Nanobody design against a Persicobacter psychrovividus HigB family toxin

The target was a type II toxin-antitoxin system HigB family toxin from Persicobacter psychrovividus.

Target sequence: MVKTRNRIISDKVIREFLLKHPTAKHVFERWLFDAKRGIFKNFDDLQKTFRAPDKAGKNIVFNIGGNKYRLVADIRMTENRAIFYILFVGTHKAYDQIKAEEL

Starting nanobody, numbered sequentially along the chain: EVQLVESGGGLVQAGGSLRLSCVASGINHNDDIQAWYRQPPGNERDWVATIFASRFRYADSVKGRFTVSRDNAKNTLYLQMNSLEPEDTATYYCWDIHKSIWGQGTLVTVSS

Modelled complex:
């Protein structure tokens, strides 16, 4: 049994996106796998697992599938686990229409 | 089909209060990130507040005066606006970020 360390609240955002973008399934499943299992105590730990995450105010922006997709999360990191509040999932174009720091 | 309909706007004197409602039709929006934005006359749309599950965020200009909440049974998002100021005059919009839909807006006018 693979033990997950972290919580994702909620992967509904990702599932709804994948209904409209089924070709993105593998890259988001990989992102979820890494997010659920990693040890993340600070931003530097995120940088060790994820390629080039960015800060947007209190939120973190992830690049998924190269430059195709963006995921924005508020991440509460403790010694024992991280909780990822998934605030936004979209194409690069959709992301350009929001201000991630306002989520 | 999902639609958002705002209501509760109107004319109010400075210092007064209003409660705005945003009713969602269609499937359950309780797990979605929902937000209130406002557009003052002649200005760009400004962020007001965001609600996601038990997480709440507010613009600095409204902290302590405005409260966002949700009634899950009614699939309705609320914005309670207290201590209203003339600068709060705007068309208020609700937005469901996950579904990328906006309401039509409800006008709030605060007179001195």
């Amino acid at each position: 049994m693979v033990k997950t360390r972290n919580r994702i609240i909620s992967d509904k955002v990702i599932r709804e996106f994948l209904l409209k973008h089924p070709t993105a399934k593998h890259v988001f499943e990989r992102w979820l796998f890494d997010a659920k299992r990693g040890i993340f105590k600070n931003f530097d730990d995120l940088q060790k697992t994820f390629r080039a995450p960015d800060k947007a105010g209190k939120n973190i922006v992830f690049n998924i599938g190269g430059n195709k997709y963006r995921l924005v999360a508020d991440i509460r990191m403790t010694e024992n686990r991280a909780i990822f509040y998934i605030l936004f999932v979209g194409t690069h174009k959709a992301y350009d229409q929001i201000k991630a720091e306002e989520l | 089909e999902v639609q958002l309909v705002e209501s509760g706007g109107g004319l109010v004197q400075a210092g007064g209060s209003l409660r705005l409602s945003c009713v969602a039709s269609g499937i359950n929006h309780n797990d979605d990130i929902q937000a209130w934005y406002r557009q003052p006359p002649g200005n760009e749309r400004d962020w007001v507040a965001t609600i996601f599950a038990s997480r709440f965020r507010y613009a600095d200009s409204v902290k302590g005066r405005f409260t966002v909440s949700r009634d899950n049974a009614k699939n309705t998002l609320y914005l309670q606006m207290n201590s209203l100021e003339p600068e709060d005059t705007a068309t208020y919009y609700c937005w469901d970020i996950h579904k990328s839909i906006w309401g039509q807006g409800t006008l709030v006018t605060v007179s001195s």

All structures and outcomes were computed, not measured in experiments.

1. Arg55→Thr replaced a CDR2 arginine that formed a salt bridge with target Asp74, hydrogen-bonded to Asn59 and the Leu103 backbone, and lay against Leu87. Per the model, the substitution probably lowered affinity, and the starting design remained the current lead. The variant could not be placed reliably, perhaps because threonine lacks both the charge and the reach for those partners.

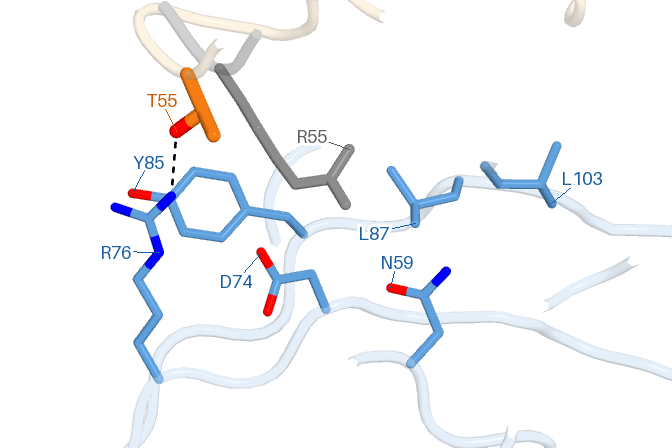
Arg55→Thr near target Asn59, Asp74 and Leu103, with the old side chain gray, the new one orange and target residues blue. In every panel, a dashed line is a polar contact in that particular model; only those that persist from model to model count as bonds in the text.

2. Arg55→Val put a small hydrophobic residue in place of the same partner of target Asp74 and Asn59. It appeared to impair predicted binding and was dropped. The binding geometry was again uncertain; valine offers no polar side-chain group to take over the arginine's bonds.

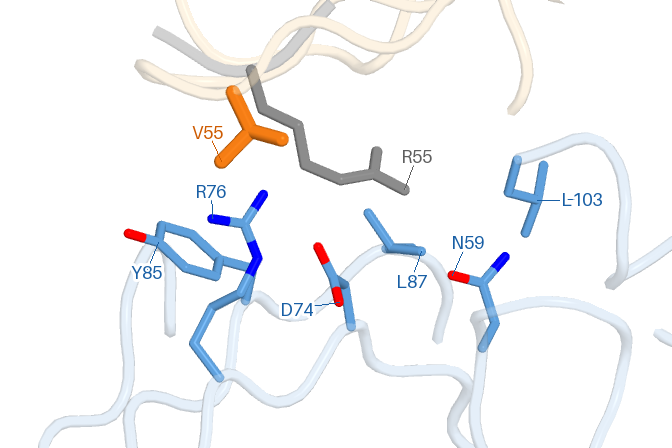
Arg55→Val beside target Asn59, Asp74 and Leu87.

3. His98→Trp enlarged a CDR3 residue that had touched only target Val13. Predicted affinity was far higher, and the variant became the current lead. The tryptophan packed against target Lys12, Val13 and Leu87 and hydrogen-bonded to the Leu87 backbone, while binder Ile33 gained contact with target Leu103. The larger ring probably bridged helix and strand, covering nonpolar surface while supplying a hydrogen bond.

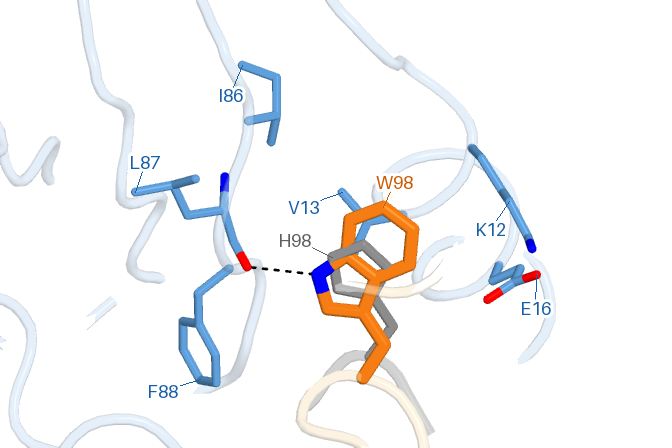
His98→Trp among target Lys12, Val13 and Leu87.

4. Thr50→Leu/Trp98→Tyr changed that tryptophan along with a CDR2 threonine that hydrogen-bonded to the backbone of target Glu102 and touched Leu103. The pair amounted to a large predicted setback and was discarded. No dependable pose emerged. Losing the threonine hydroxyl and shrinking the ring could each have contributed.

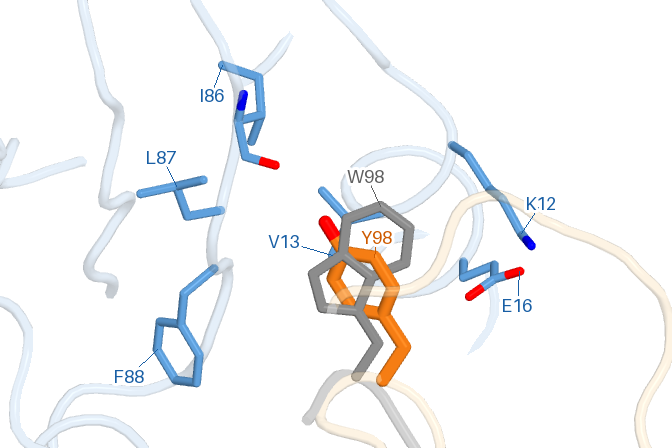
Trp98→Tyr near target Lys12, Val13 and Leu87, with the variant laid onto the earlier design's pose.

5. Phe52→Met/Trp98→Asp removed two aromatics: the CDR2 phenylalanine resting on target Ile9, Tyr85 and Leu87, and the tryptophan spanning Lys12, Val13 and Leu87. With both substitutions, recognition was expected to deteriorate sharply, so the current lead stood. The model found no convincing arrangement. A flexible chain and a small acid plausibly covered this largely nonpolar surface poorly, though their effects could not be separated.

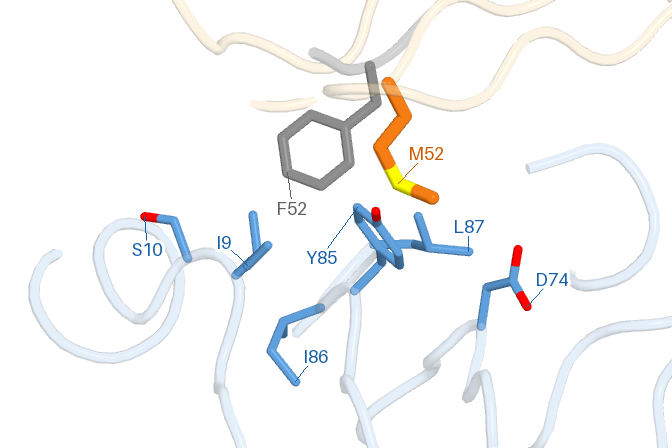
Phe52→Met near target Ile9, Tyr85 and Leu87, with the variant overlaid on the earlier design's pose.

6. Asp31→Leu/Ile97→Leu altered a CDR1 aspartate that grazed target Lys12 and a CDR3 isoleucine that packed against target Leu103. According to the model, the pair probably lowered affinity a great deal, and it was not kept. The pose was uncertain. Lost negative charge near the lysine or altered branching beside Leu103 may have mattered, but these modest contacts did not explain so large a drop.

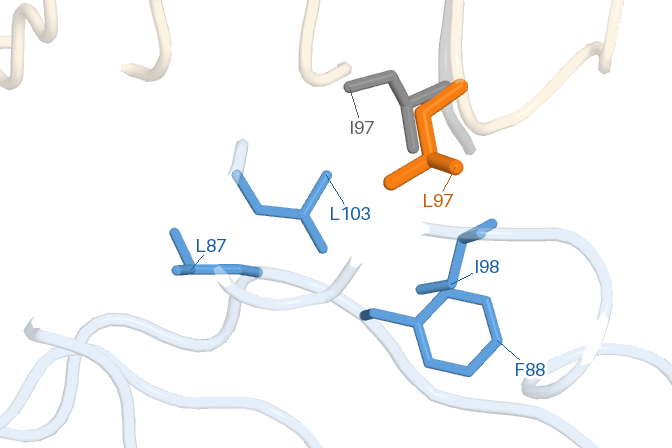
Ile97→Leu near target Leu87, Ile98 and Leu103.

7. Phe52→Ser took away only the ring that lay on target Ile9, Tyr85 and Leu87. It appeared to impair predicted binding severely and was set aside. The serine made no lasting contact. Binder Ser54 now touched target Tyr85 and binder Trp98 touched target Ser10, but these gains apparently could not replace a large hydrophobic group on the target's strands.

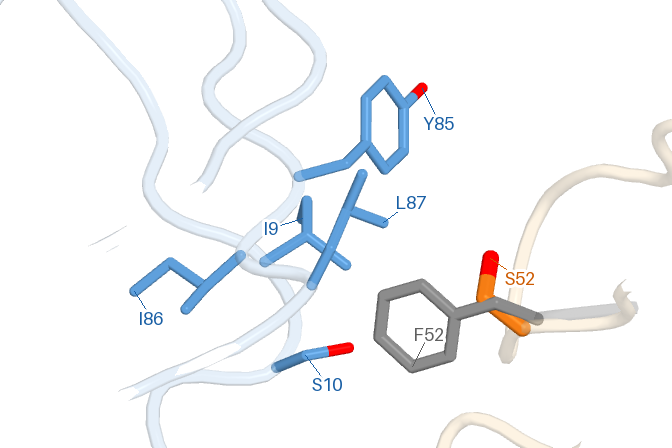
Phe52→Ser beside target Ile9, Tyr85 and Leu87.

8. Arg55→Gly deleted the side chain that paired with target Asp74, bonded to Asn59 and Leu103, and sat near the like-charged Arg76. Computed affinity was far lower than the current lead's, and the arginine stayed. The variant had no well-defined pose. Any relief of repulsion from Arg76 was presumably outweighed by the lost bonds and packing.

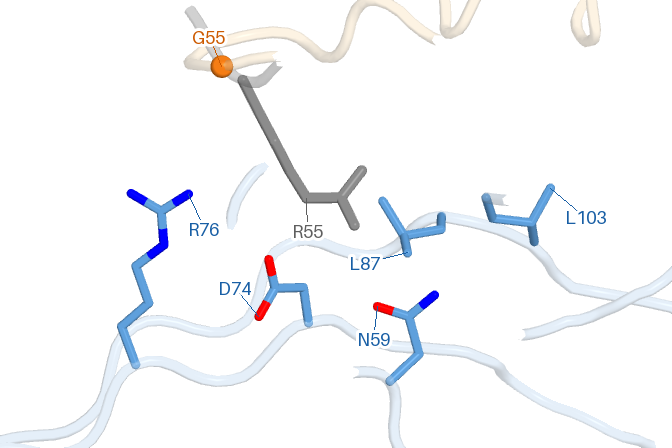
Arg55→Gly near target Asn59, Asp74 and Arg76, with the variant laid onto the earlier design's pose.

9. Arg55→Phe offered an aromatic ring where the arginine had packed against target Asp74 and Leu87 and made its polar bonds. The predicted result was a major setback, and the current lead was unchanged. With no trustworthy pose to inspect, the likely reading was that bulk could not stand in for charge and hydrogen-bond donors.

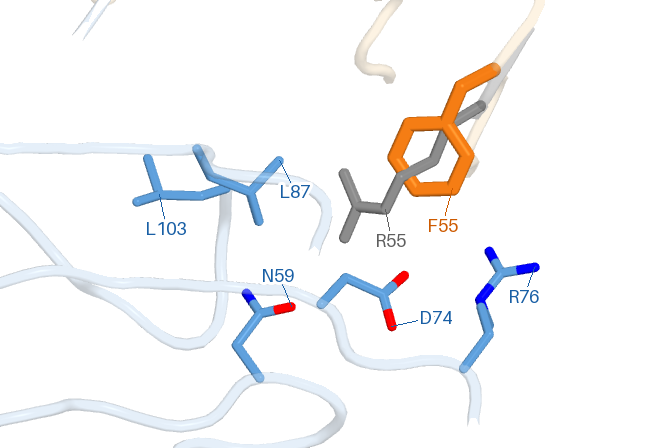
Arg55→Phe beside target Asn59, Asp74 and Leu87.

10. Ile33→Val/Ser54→Asp trimmed a CDR1 residue touching target Leu87 and Leu103 and added an acid at a CDR2 position with no stable contact. Recognition was predicted to improve, and this variant became the current lead. Val33 kept the Leu87 contact but lost Leu103, while Asp54 hydrogen-bonded to target Tyr85. A carboxylate is a good acceptor for a tyrosine hydroxyl, which may explain the gain, but neither substitution was tried alone.

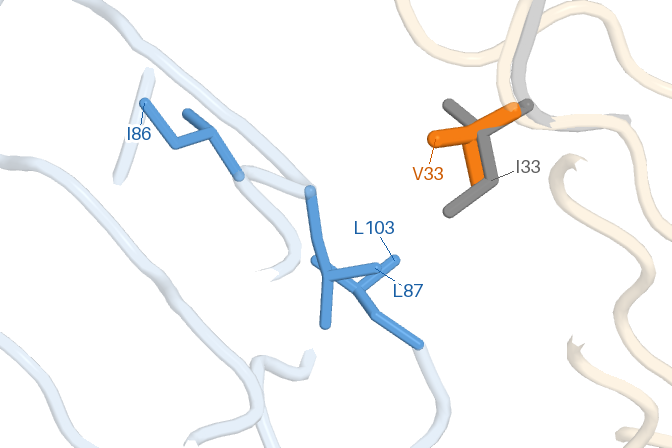
Ile33→Val near target Ile86, Leu87 and Leu103.

11. Trp98→Tyr, this time alone, replaced the ring that contacted target Lys12, Val13 and Leu87. The model indicated that it probably lowered affinity, so tryptophan was retained. Tyrosine still packed against Val13 and Leu87, but lost Lys12 and bonded to the backbone of Ile86 instead of Leu87. Binder Lys99 gained a salt bridge with target Glu16, and binder Arg55 lost contact with target Tyr85. The smaller ring seemed to fit the site less completely.

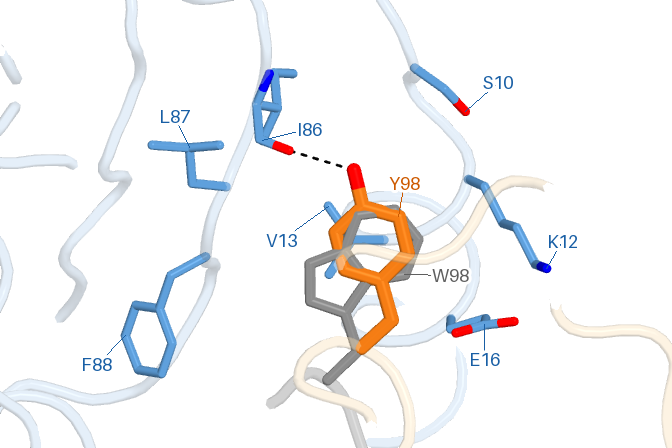
Trp98→Tyr among target Lys12, Val13, Ile86 and Leu87.

12. Arg55→Tyr substituted a polar aromatic for the arginine that engaged target Asn59, Asp74, Tyr85, Leu87 and Leu103. It appeared to weaken modelled binding greatly and was not carried forward. Tyrosine hydrogen-bonded to Asp74 and kept the packing, but lost the salt bridge and the bonds to Asn59 and Leu103. Binder Arg57 paired with target Asp74 instead, and the hydrogen bonds to target Glu102 rearranged, with those from binder Trp47 and Thr50 lost. This suggested that Arg55 also helped hold neighboring contacts in place.

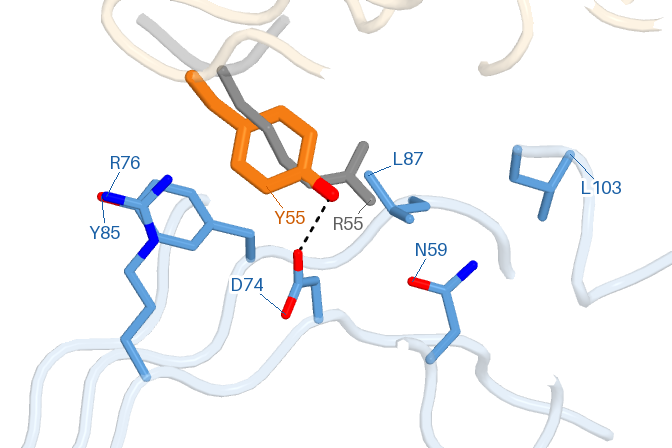
Arg55→Tyr beside target Asn59, Asp74, Tyr85 and Leu103.

13. Arg57→Val replaced a second CDR2 arginine, which hydrogen-bonded to the backbone of target Glu101 and Leu103. Predicted affinity was much lower, and the current lead was kept. The complex could not be modelled with confidence. Valine's side chain cannot make those bonds, and a positive charge probably suited this acidic end of the target chain.

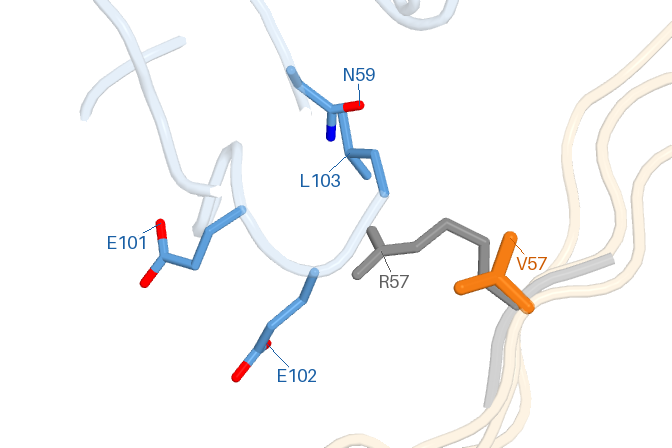
Arg57→Val near target Glu101, Glu102 and Leu103, with the variant overlaid on the earlier design's pose.

14. Trp98→Ile exchanged the ring on target Lys12, Val13 and Leu87 for a branched aliphatic group. In sum, it was a predicted setback and was dropped. Isoleucine touched target Lys12, Val13 and Glu16, all on the helix side, but neither packed against Leu87 nor bonded to its backbone. Hydrophobicity without the reach to the strand seemed insufficient.

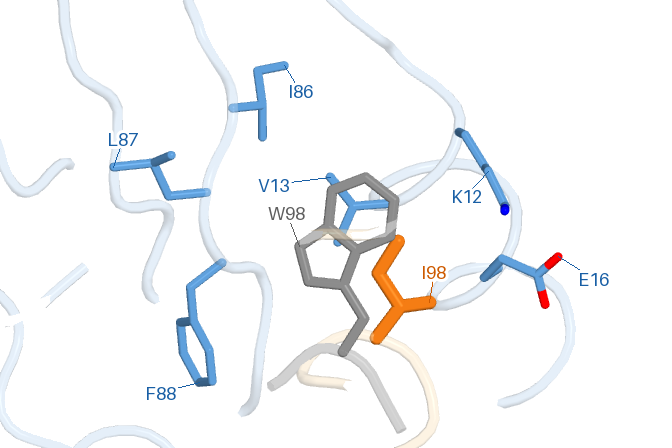
Trp98→Ile among target Lys12, Val13, Glu16 and Leu87.

15. Ile97→Val shortened the CDR3 side chain that packed against target Leu103 by one carbon. Recognition of the target was expected to improve, and the variant became the current lead. Valine kept the same contact, so the contacts did not explain the gain; a smaller β-branched residue may simply have fitted more easily.

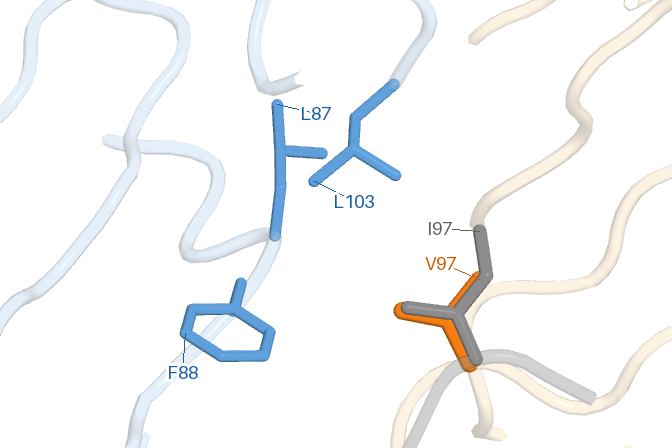
Ile97→Val near target Leu87, Phe88 and Leu103.

16. Phe56→Ile changed a CDR2 residue that had no persistent contact with the target. Per the model, it probably left affinity about the same, and phenylalanine was kept. Isoleucine also stayed clear of the target, which likely explains the tolerance despite its place between the two arginines.

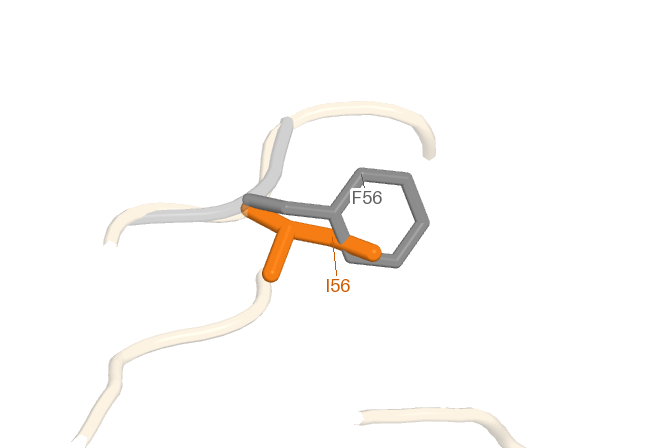
Phe56→Ile, with no target residue close enough to be drawn.

The best design was variant 15, carrying Ile33→Val/Ser54→Asp/Ile97→Val/His98→Trp. It had a confidently modelled interface and was predicted to bind far better than the starting nanobody.

Final sequence: EVQLVESGGGLVQAGGSLRLSCVASGINHNDDVQAWYRQPPGNERDWVATIFADRFRYADSVKGRFTVSRDNAKNTLYLQMNSLEPEDTATYYCWDVWKSIWGQGTLVTVSS

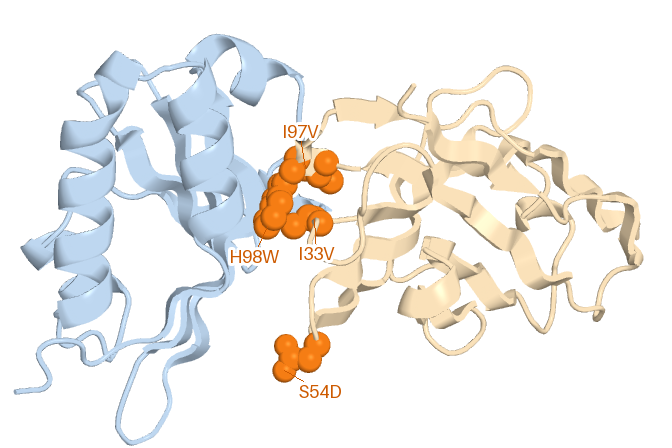
The whole final complex, with the target pale blue, the binder pale orange and side chains that differ from the start as orange spheres.

For this target, the predictions favored two aromatic anchors on the binder. Trp98 covered target Lys12 and Val13 and bonded to the Leu87 backbone, outperforming histidine, tyrosine and isoleucine. Phe52 covered target Ile9, Tyr85 and Leu87. They also favored two arginines: binder Arg55 for target Asp74, Asn59 and the Leu103 backbone, and binder Arg57 for the backbone of target Glu101 and Leu103.

Around these, the preferred binder had valine at 97 against target Leu103, and valine at 33 combined with aspartate at 54, which met target Leu87 and Tyr85 respectively. Binder Tyr37, Trp47 and Thr50 hydrogen-bonded to target Glu102, and binder Asp32 paired with target Lys12, although none was varied alone. Position 56 tolerated isoleucine. The predictions argued against neutral replacements for either arginine, even bulky ones at 55, and against shrinking either aromatic anchor.